The target was an S1 motif domain-containing protein from Gammaproteobacteria, and the sequence used may be one domain of it.

Target sequence: MIHIGQRNRLTIIDQTRSEYFLDGGSRYGDIPINKSSVLSAKVGQEVEVFLYIDDDGYLAATTTEPFVEVGQAAYLKVLAVEPEGAWLDWGLEAPLFLPRKEQQYRLETNRHCLIYVLYDEKQGLIASTYLNDFIKDFTEEFTQGQEVSILVAQETELGYKVIVNHRFWGILYQNEIFKPISKGETLTAYVKRLRTDHRLDVSLTPLGFAKVNNIVDDILAKLAANKGFLALSDKSSPELIYDTLGVSKKVYKQAIGTLFKQRRIIIEDNGIRLAAK

The site was a surface of strands and loops, with nonpolar side chains among charged ones. The binder was a 71-residue minibinder with two helices joined by an aspartate-rich loop.

Starting binder: RRSPEFRAFMKQFKETLKEHRAANDELDAKIGDSGDDGDDDDPERKKIAAEIQEKYAPAFRAYYEAITKPQ

A model of the two together, with the target as the first chain:
Amino acid sequence: MIHIGQRNRLTIIDQTRSEYFLDGGSRYGDIPINKSSVLSAKVGQEVEVFLYIDDDGYLAATTTEPFVEVGQAAYLKVLAVEPEGAWLDWGLEAPLFLPRKEQQYRLETNRHCLIYVLYDEKQGLIASTYLNDFIKDFTEEFTQGQEVSILVAQETELGYKVIVNHRFWGILYQNEIFKPISKGETLTAYVKRLRTDHRLDVSLTPLGFAKVNNIVDDILAKLAANKGFLALSDKSSPELIYDTLGVSKKVYKQAIGTLFKQRRIIIEDNGIRLAAK
Amino acid sequence: RRSPEFRAFMKQFKETLKEHRAANDELDAKIGDSGDDGDDDDPERKKIAAEIQEKYAPAFRAYYEAITKPQ
Repeated sequence: MIHIGQRNRLTIIDQTRSEYFLDGGSRYGDIPINKSSVLSAKVGQEVEVFLYIDDDGYLAATTTEPFVEVGQAAYLKVLAVEPEGAWLDWGLEAPLFLPRKEQQYRLETNRHCLIYVLYDEKQGLIASTYLNDFIKDFTEEFTQGQEVSILVAQETELGYKVIVNHRFWGILYQNEIFKPISKGETLTAYVKRLRTDHRLDVSLTPLGFAKVNNIVDDILAKLAANKGFLALSDKSSPELIYDTLGVSKKVYKQAIGTLFKQRRIIIEDNGIRLAAK
Repeated sequence: RRSPEFRAFMKQFKETLKEHRAANDELDAKIGDSGDDGDDDDPERKKIAAEIQEKYAPAFRAYYEAITKPQ
């Protein structure tokens, strides 16, 4: 199946002096590509190409790989901001259009923005900053330990909000970050936990690489990430405790008892707080 | 098939976009990439970026009109 705005593997079925023709099937016909852009190719071979709509409105192919394809998110440089929309650098000769109505916030030239690429029936290949229209909060599609790709998005007090496999929001907690990372970086990560509310926690290390079950350290890390307070009390549901810490209420109560005895936390009616010195 | 004038315009725009990218790359190499952290902008960088935007704005407007107009 041919996918406009994505990479396709197509067969060279004909040629002229200057062009190859790729097999677009009965739906799209012969797709031309300049021979100068295809290295060491001949009729009968397959080539990987990015398919797009050219300036004339025809389906075209390039061997240049853009930074992002339809159905993917990326962190792209803003080339220009105009009343009708912004133009982004996605690595091709023609810029990627970001319509004004797809801009959730003010953009500035020569800065970067997080976007999702789509093929719109009216506007063709465009970007959108309304990531929540495409990136979902909830999923059932992952298993614990599964290798995934993450795009580092928004820094939070807990760590980073990340885009998992271009499709789902996830959390990379501060205590899982062992090296400098920045917004817009793509990394290999692993599903740490699929919560009972179907949200994703991810880690930069494989599951089981270092099985340190130290709930005390996890509690202290979350307190530090959340301005010294964690809204988990004796009255919190077992589900909330599990979703927050990945442990039973019994284990949680034992851990906070230890931290309290050590004078490292204060237990309040509505949660726990890091102790002052 | 689009007109010869349209094709000449598109050829010229692609060359203009290369110049635009080169200007931005030179800015990044000399002063550094600011990302999206708005409050820590170098005033010199911001001035040069605005000059680049103003220089190339007409080309982007013309490109938009060219690709959205009926033939």

All structures and outcomes were computed rather than measured, with effects on binding inferred from models of the complex. Each trial was compared with the baseline, the best design up to that point.

Trial 1 was R2K+Y64E. Binder Arg2, near the N-terminus, rested against target Asp56, and Tyr64 in helix 2 lay on target Glu84, Trp87 and Phe97. The pair was predicted to impair binding and was dropped. The binder docked differently, with Lys2 grazing target Ile4, Arg27, Tyr28 and Tyr119, and Glu64 forming a salt bridge with target Arg167. A carboxylate probably suited the aromatic patch poorly, though either substitution could have moved the binder.

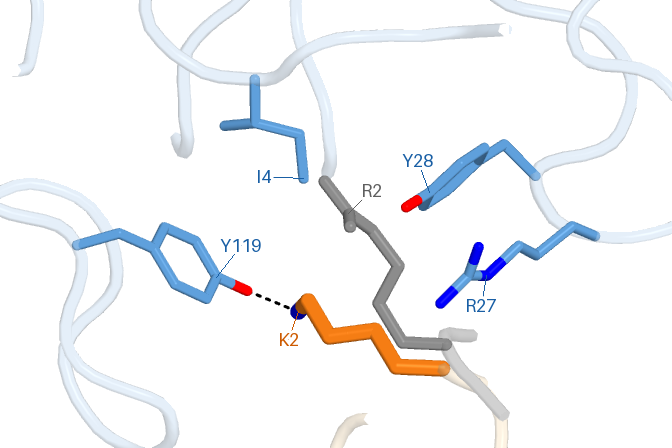
R2K near target Ile4, Arg27, Tyr28 and Tyr119, with the old binder laid onto the new pose (old side chain gray, new one orange, target residues blue). These views use one predicted model apiece and draw its polar contacts as dashes; the text counts only contacts that most of the models share.

Trial 2 combined R2M+F13H, replacing the arginine at target Asp56 and the helix 1 phenylalanine that covered target Pro95. The variant came out far behind in the prediction. It could not be placed reliably, so its contacts were unknown. Losing a positive charge beside an aspartate and setting a more polar ring against proline were both plausible costs.

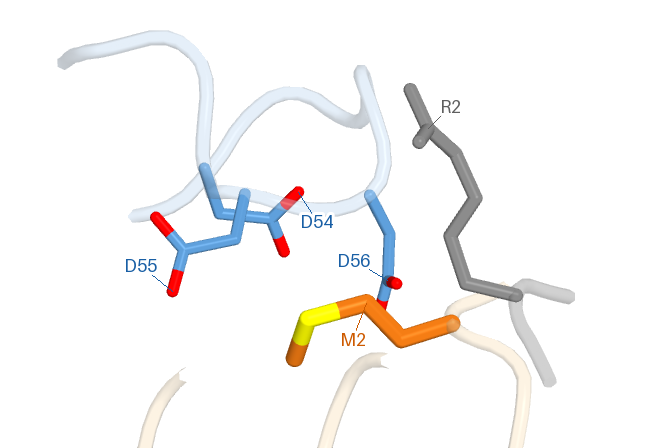
R2M beside target Asp54, Asp55 and Asp56, with the variant laid onto the earlier design's pose.

Trial 3 made A49E+R61L in helix 2. Binder Ala49 only brushed target Thr109 and Asn110, while Arg61 lay against target Glu82 and formed a salt bridge with it. These substitutions were expected to reduce affinity greatly. No dependable docking emerged. Both made the binder more negative, which may have been unfavorable near the target's glutamates, and leucine could not replace the salt bridge.

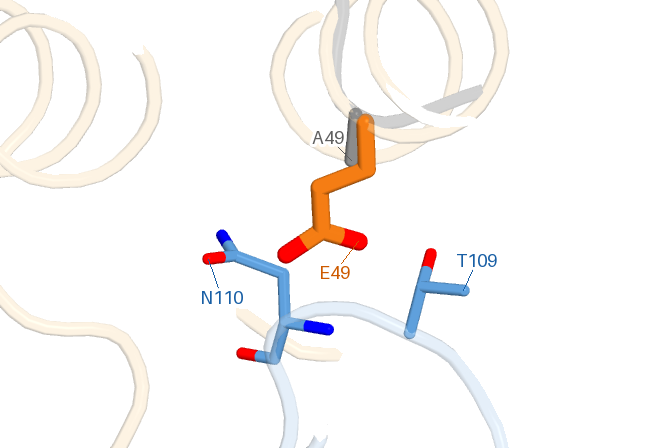
A49E near target Thr109 and Asn110, with the variant superimposed on the earlier design's pose.

Trial 4 introduced D33P+S34A into the connecting loop. Binder Asp33 had marginal contact with target His112, as did Ser34 with target Asn110 and Arg111. The variant outperformed the starting design in silico and became the baseline. Pro33 had no lasting contact, but Ala34 settled against target Arg111, and the backbones of binder Gly35, Asp36 and Asp39 gained hydrogen bonds to that arginine. Proline restricts backbone motion and may have helped shape the loop, although its share could not be separated from alanine's.

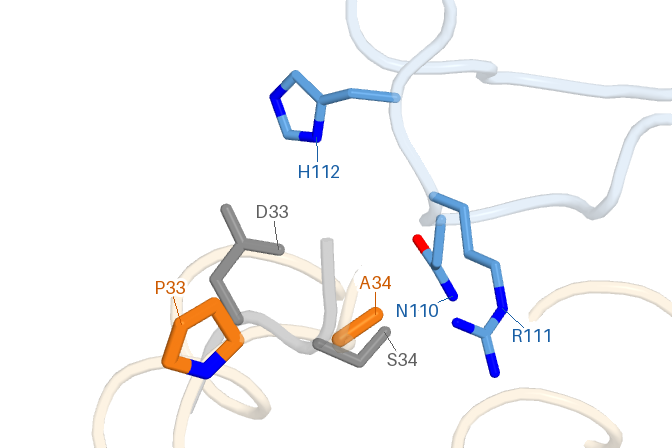
D33P+S34A with target Asn110, Arg111 and His112.

Trial 5 was R2M+R21M. Binder Arg2 now formed salt bridges with target Asp54 and Asp56. Arg21, in helix 1, paired with target Asp89 and hydrogen-bonded to the backbone of target Leu92. Replacing both was predicted to impair binding severely. The model gave no trustworthy arrangement of the complex. Methionine retains much of arginine's reach but lacks its charge and side-chain hydrogen-bond donors, so two polar anchors were probably lost together.

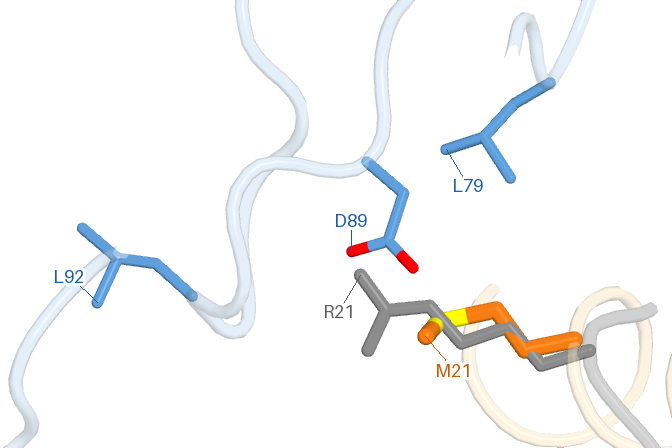
R21M with target Leu79, Asp89 and Leu92.

Trial 6 tested L27G+Y64F. Leu27 in helix 1 skimmed target Asn110, and binder Tyr64 covered target Glu84, Trp87 and Phe97. This design underperformed in silico. Phe64 kept the same partners, and Gly27 had no persistent contact. Binder Leu17, Asn24 and Ala34 gained contacts, but Asp41 lost its salt bridge with target Arg111. Glycine may have loosened the helix, though a cost from removing the tyrosine hydroxyl could not be excluded.

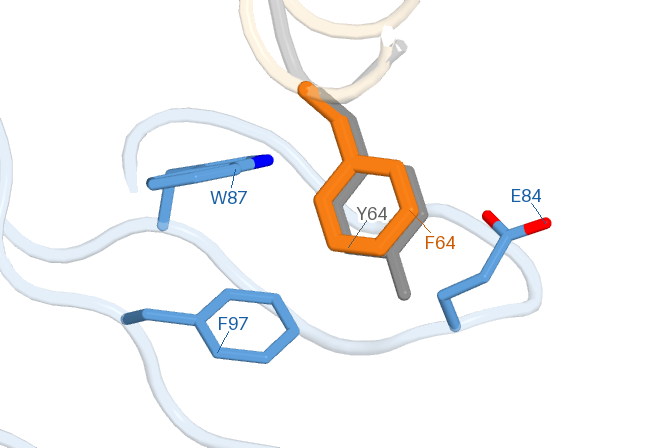
Y64F with target Glu84, Trp87 and Phe97.

Trial 7 paired R1H+D37E. Binder Arg1 lightly touched target Asp56 and Tyr58, and Asp37 in the connecting loop grazed target Tyr105 and Arg111. Predicted binding was essentially unchanged, and the baseline stayed. His1 held no regular contact, while Glu37 formed a salt bridge with target Lys183. An ion pair on a flexible loop may gain little once lost hydration and mobility are paid for.

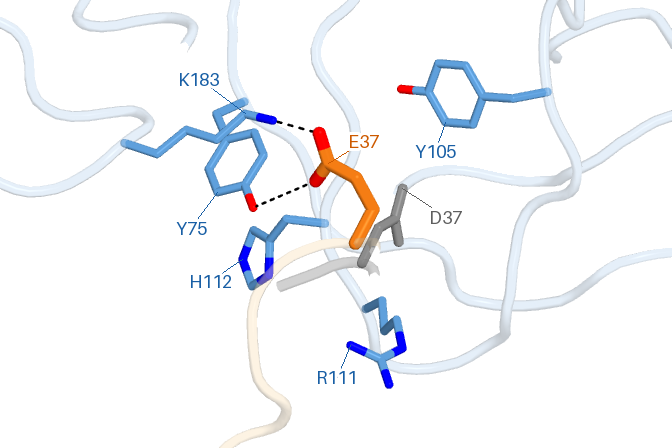
D37E with target Tyr75, Tyr105, Arg111, His112 and Lys183.

Trial 8 made R1K+F6Y. Binder Arg1 sat at the fringe of target Asp56 and Tyr58, and Phe6 in helix 1 leaned on target Asp55 and Asp56. In the prediction, the variant came out behind. Lys1 grazed target Tyr58, and Tyr6 lay against target Asp55 and hydrogen-bonded to its backbone. Binder Leu17 and Asp36 gained packing, while Asp39 lost its backbone bond to target Arg111. These mixed changes did not clearly explain the result.

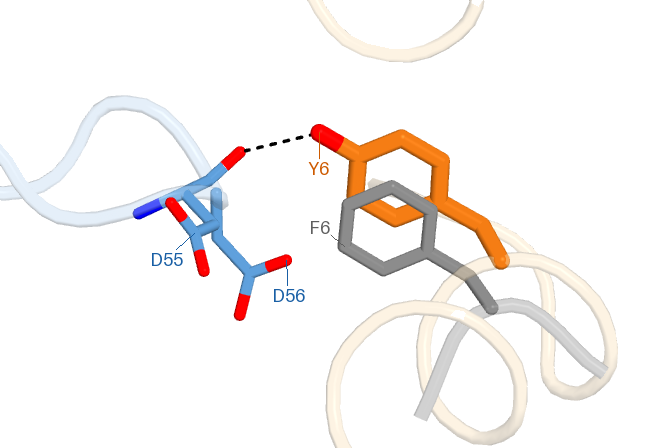
F6Y with target Asp55 and Asp56.

Trial 9 was D40G+Q53N. Binder Asp40, in the loop, had no consistent partner, and Gln53 in helix 2 only just reached target Thr109 in this baseline. The substitutions were expected to enhance affinity, and both were carried forward. Asn53 fitted against target Thr109, binder Leu17 against target Ala94, and binder Ala49 against target Asn110. Binder Asp36 and Asp39 gave up their backbone bonds to target Arg111. The shorter amide may have seated helix 2 better, or glycine may have relieved strain and charge crowding in the loop.

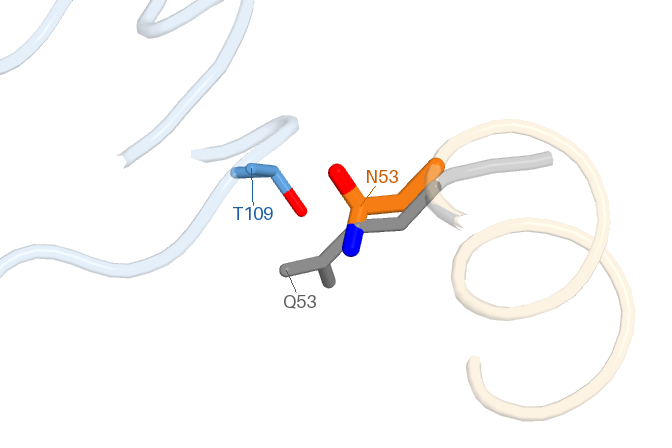
Q53N with target Thr109.

Trial 10 combined R2Q+L17G. Binder Arg2 contacted target Asp56, and Leu17, midway along helix 1, rested on target Glu93 and Ala94. The variant underperformed by a wide margin in silico. Its position on the target was uncertain. Glycine probably cost both packing and helix stability, while glutamine removed a positive charge beside an acidic target loop.

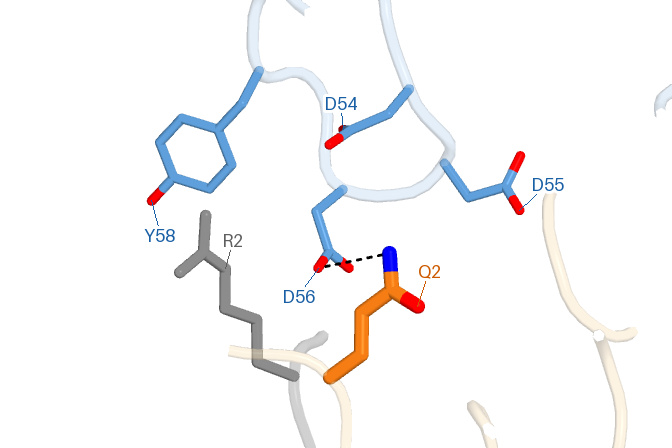
R2Q with target Asp54, Asp55, Asp56 and Tyr58.

Trial 11 placed K14E+D28L in helix 1, where Lys14 formed a salt bridge with target Glu93 and Asp28 formed one with target Lys77. Together they were expected to reduce affinity sharply. The binder adopted another pose, in which Glu14 barely reached target Lys101 and Leu28 had no stable partner. Reversing one charge and removing the other likely spoiled the electrostatic match that aligned the helix.

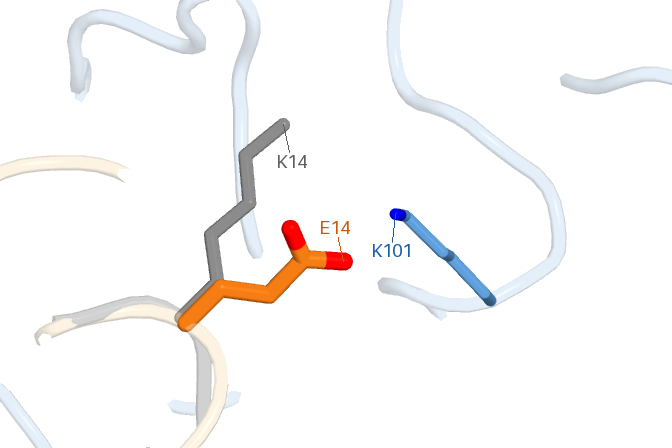
K14E near target Lys101, with the old binder laid onto the new pose.

Trial 12 tested M10K+L27F, also in helix 1. Met10 lay on target Asp55, and Leu27 had glancing contact with target Asn110. The design came out behind the baseline in the prediction. Lys10 stayed on target Asp55 and added a salt bridge with Asp56, Phe27 pressed against target Asn110, and new hydrogen bonds appeared elsewhere. However, binder Phe13, Leu17 and Ala49 lost their packing against target Pro95, Ala94 and Asn110, respectively. The added contacts apparently did not make up for that loss.

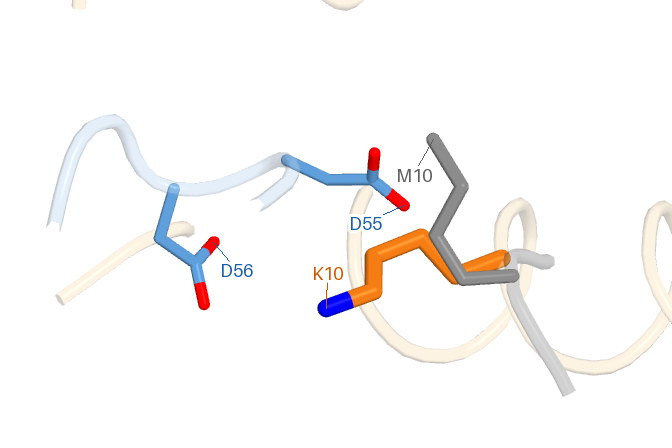
M10K with target Asp55 and Asp56.

Trial 13 was H20N+G35D. His20 in helix 1 lay against target Leu79 and hydrogen-bonded to its backbone, while the backbone of binder Gly35 bonded to target Arg111. The pair was predicted to improve binding and joined the baseline. Both new residues preserved those hydrogen bonds. Binder Asn24 gained packing with target Lys77 and a hydrogen bond to target Asn110, and binder Leu27 settled onto Asn110, although binder Lys14 and Ala49 lost packing. The smaller residue at position 20 may have let this end of the helix sit closer, but Asp35 could also have contributed.

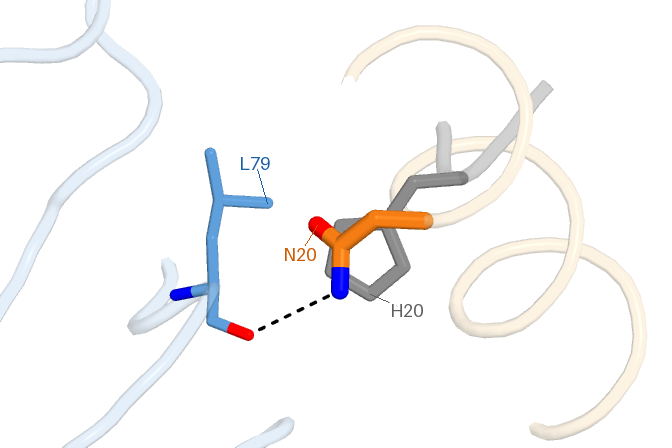
H20N with target Leu79.

Trial 14 made N24T+R45Y. Asn24 in helix 1 touched target Lys77 and bonded to target Asn110 through both backbone and side chain. Arg45 in helix 2 also hydrogen-bonded to Asn110. In silico, the variant underperformed. Thr24 touched both target residues but hydrogen-bonded to Lys77 instead, Tyr45 bonded to the backbone and side chain of Asn110, and binder Asp25 gained a salt bridge with Lys77. The asparagine's bonds may have been worth more than their replacements, and β-branched threonine is generally a poor helix former.

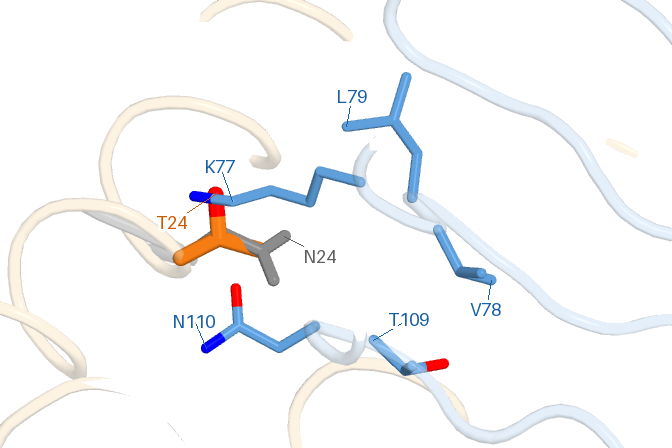
N24T with target Lys77, Val78, Leu79, Thr109 and Asn110.

Trial 15 combined N24M+F60L. Binder Asn24 spanned target Lys77 and Asn110, and Phe60 in helix 2 nestled among target Ala80, Trp87 and Pro95. This variant came out far behind in the prediction. The pose shifted, with Met24 lying on target Leu79 and Asn110 without hydrogen bonds and Leu60 retaining only Trp87. Binder Tyr64 also lost its packing against target Glu84. Leucine probably covered the nonpolar patch less fully, while methionine could not reproduce the amide's bonding.

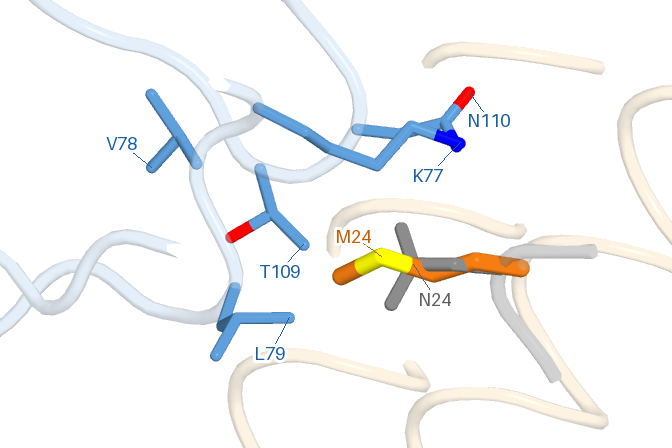
N24M with target Lys77, Val78, Leu79, Thr109 and Asn110.

Trial 16 was R1Y+D28S. Binder Arg1 grazed target Tyr58, and Asp28 had a salt bridge with target Lys77 and a hydrogen bond to target Asn110. The variant came out about level in the prediction and was not adopted. Tyr1 remained peripheral, and Ser28 hydrogen-bonded to Lys77. Binder Arg21 gained packing with target Leu79, and binder Asp25 and Lys46 formed salt bridges with target Lys77 and Glu108, respectively. Asp25 may thus have taken over the charge pairing from position 28.

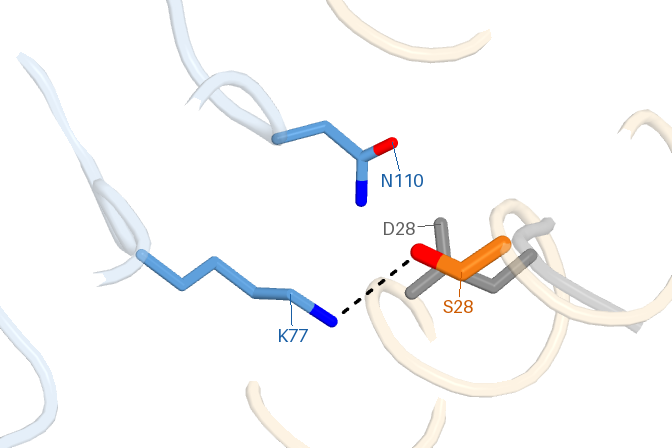
D28S with target Lys77 and Asn110.

The best design overall came from trial 13 and carried D33P+S34A+D40G+Q53N+H20N+G35D. It came out far ahead of the start in the prediction, with a confidently modelled interface.

Final binder: RRSPEFRAFMKQFKETLKENRAANDELDAKIGPADDDGDGDDPERKKIAAEINEKYAPAFRAYYEAITKPQ

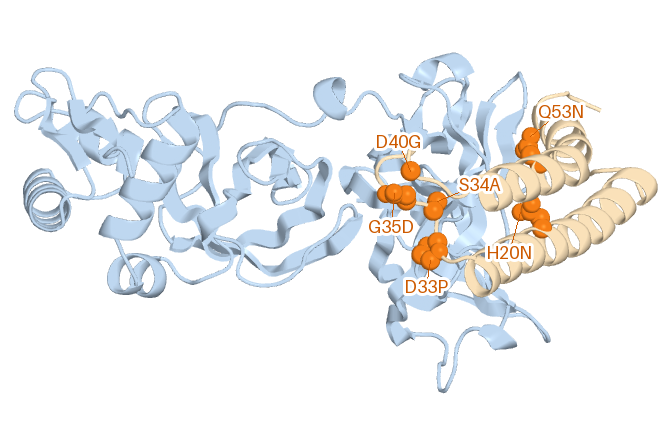
The whole final complex, with the target pale blue, the binder pale orange and the side chains that differ from the start as orange spheres.

Since substitutions always came in pairs, preferences at single positions remained inferences. The predictions favored aromatic binder residues at 13, 60, 63 and 64 over the target patch formed by Trp87, Pro95 and Phe97. Beside it, they favored binder Phe6 and Met10 against target Asp55, Arg2 at target Asp56, and Arg21 at target Asp89. Short amides suited binder positions 20, 24 and 53, where they bonded to the backbones of target Leu79 and Val81 and to target Thr109 and Asn110. Target Lys77 appeared to want an acidic partner, at binder position 28 or 25, and target Arg111 was well served by a loop containing Pro33 and Ala34 that offered backbone hydrogen bonding and a salt bridge from Asp41.

Binder positions 1 and 37 tolerated some change. The predictions disfavored designs that put glycine in helix 1, gave up the aromatic patch contacts, or removed or reversed the positive charges at binder positions 2, 14, 21 and 61. They favored preserving nonpolar packing and charge complementarity over simply adding hydrogen bonds or salt bridges.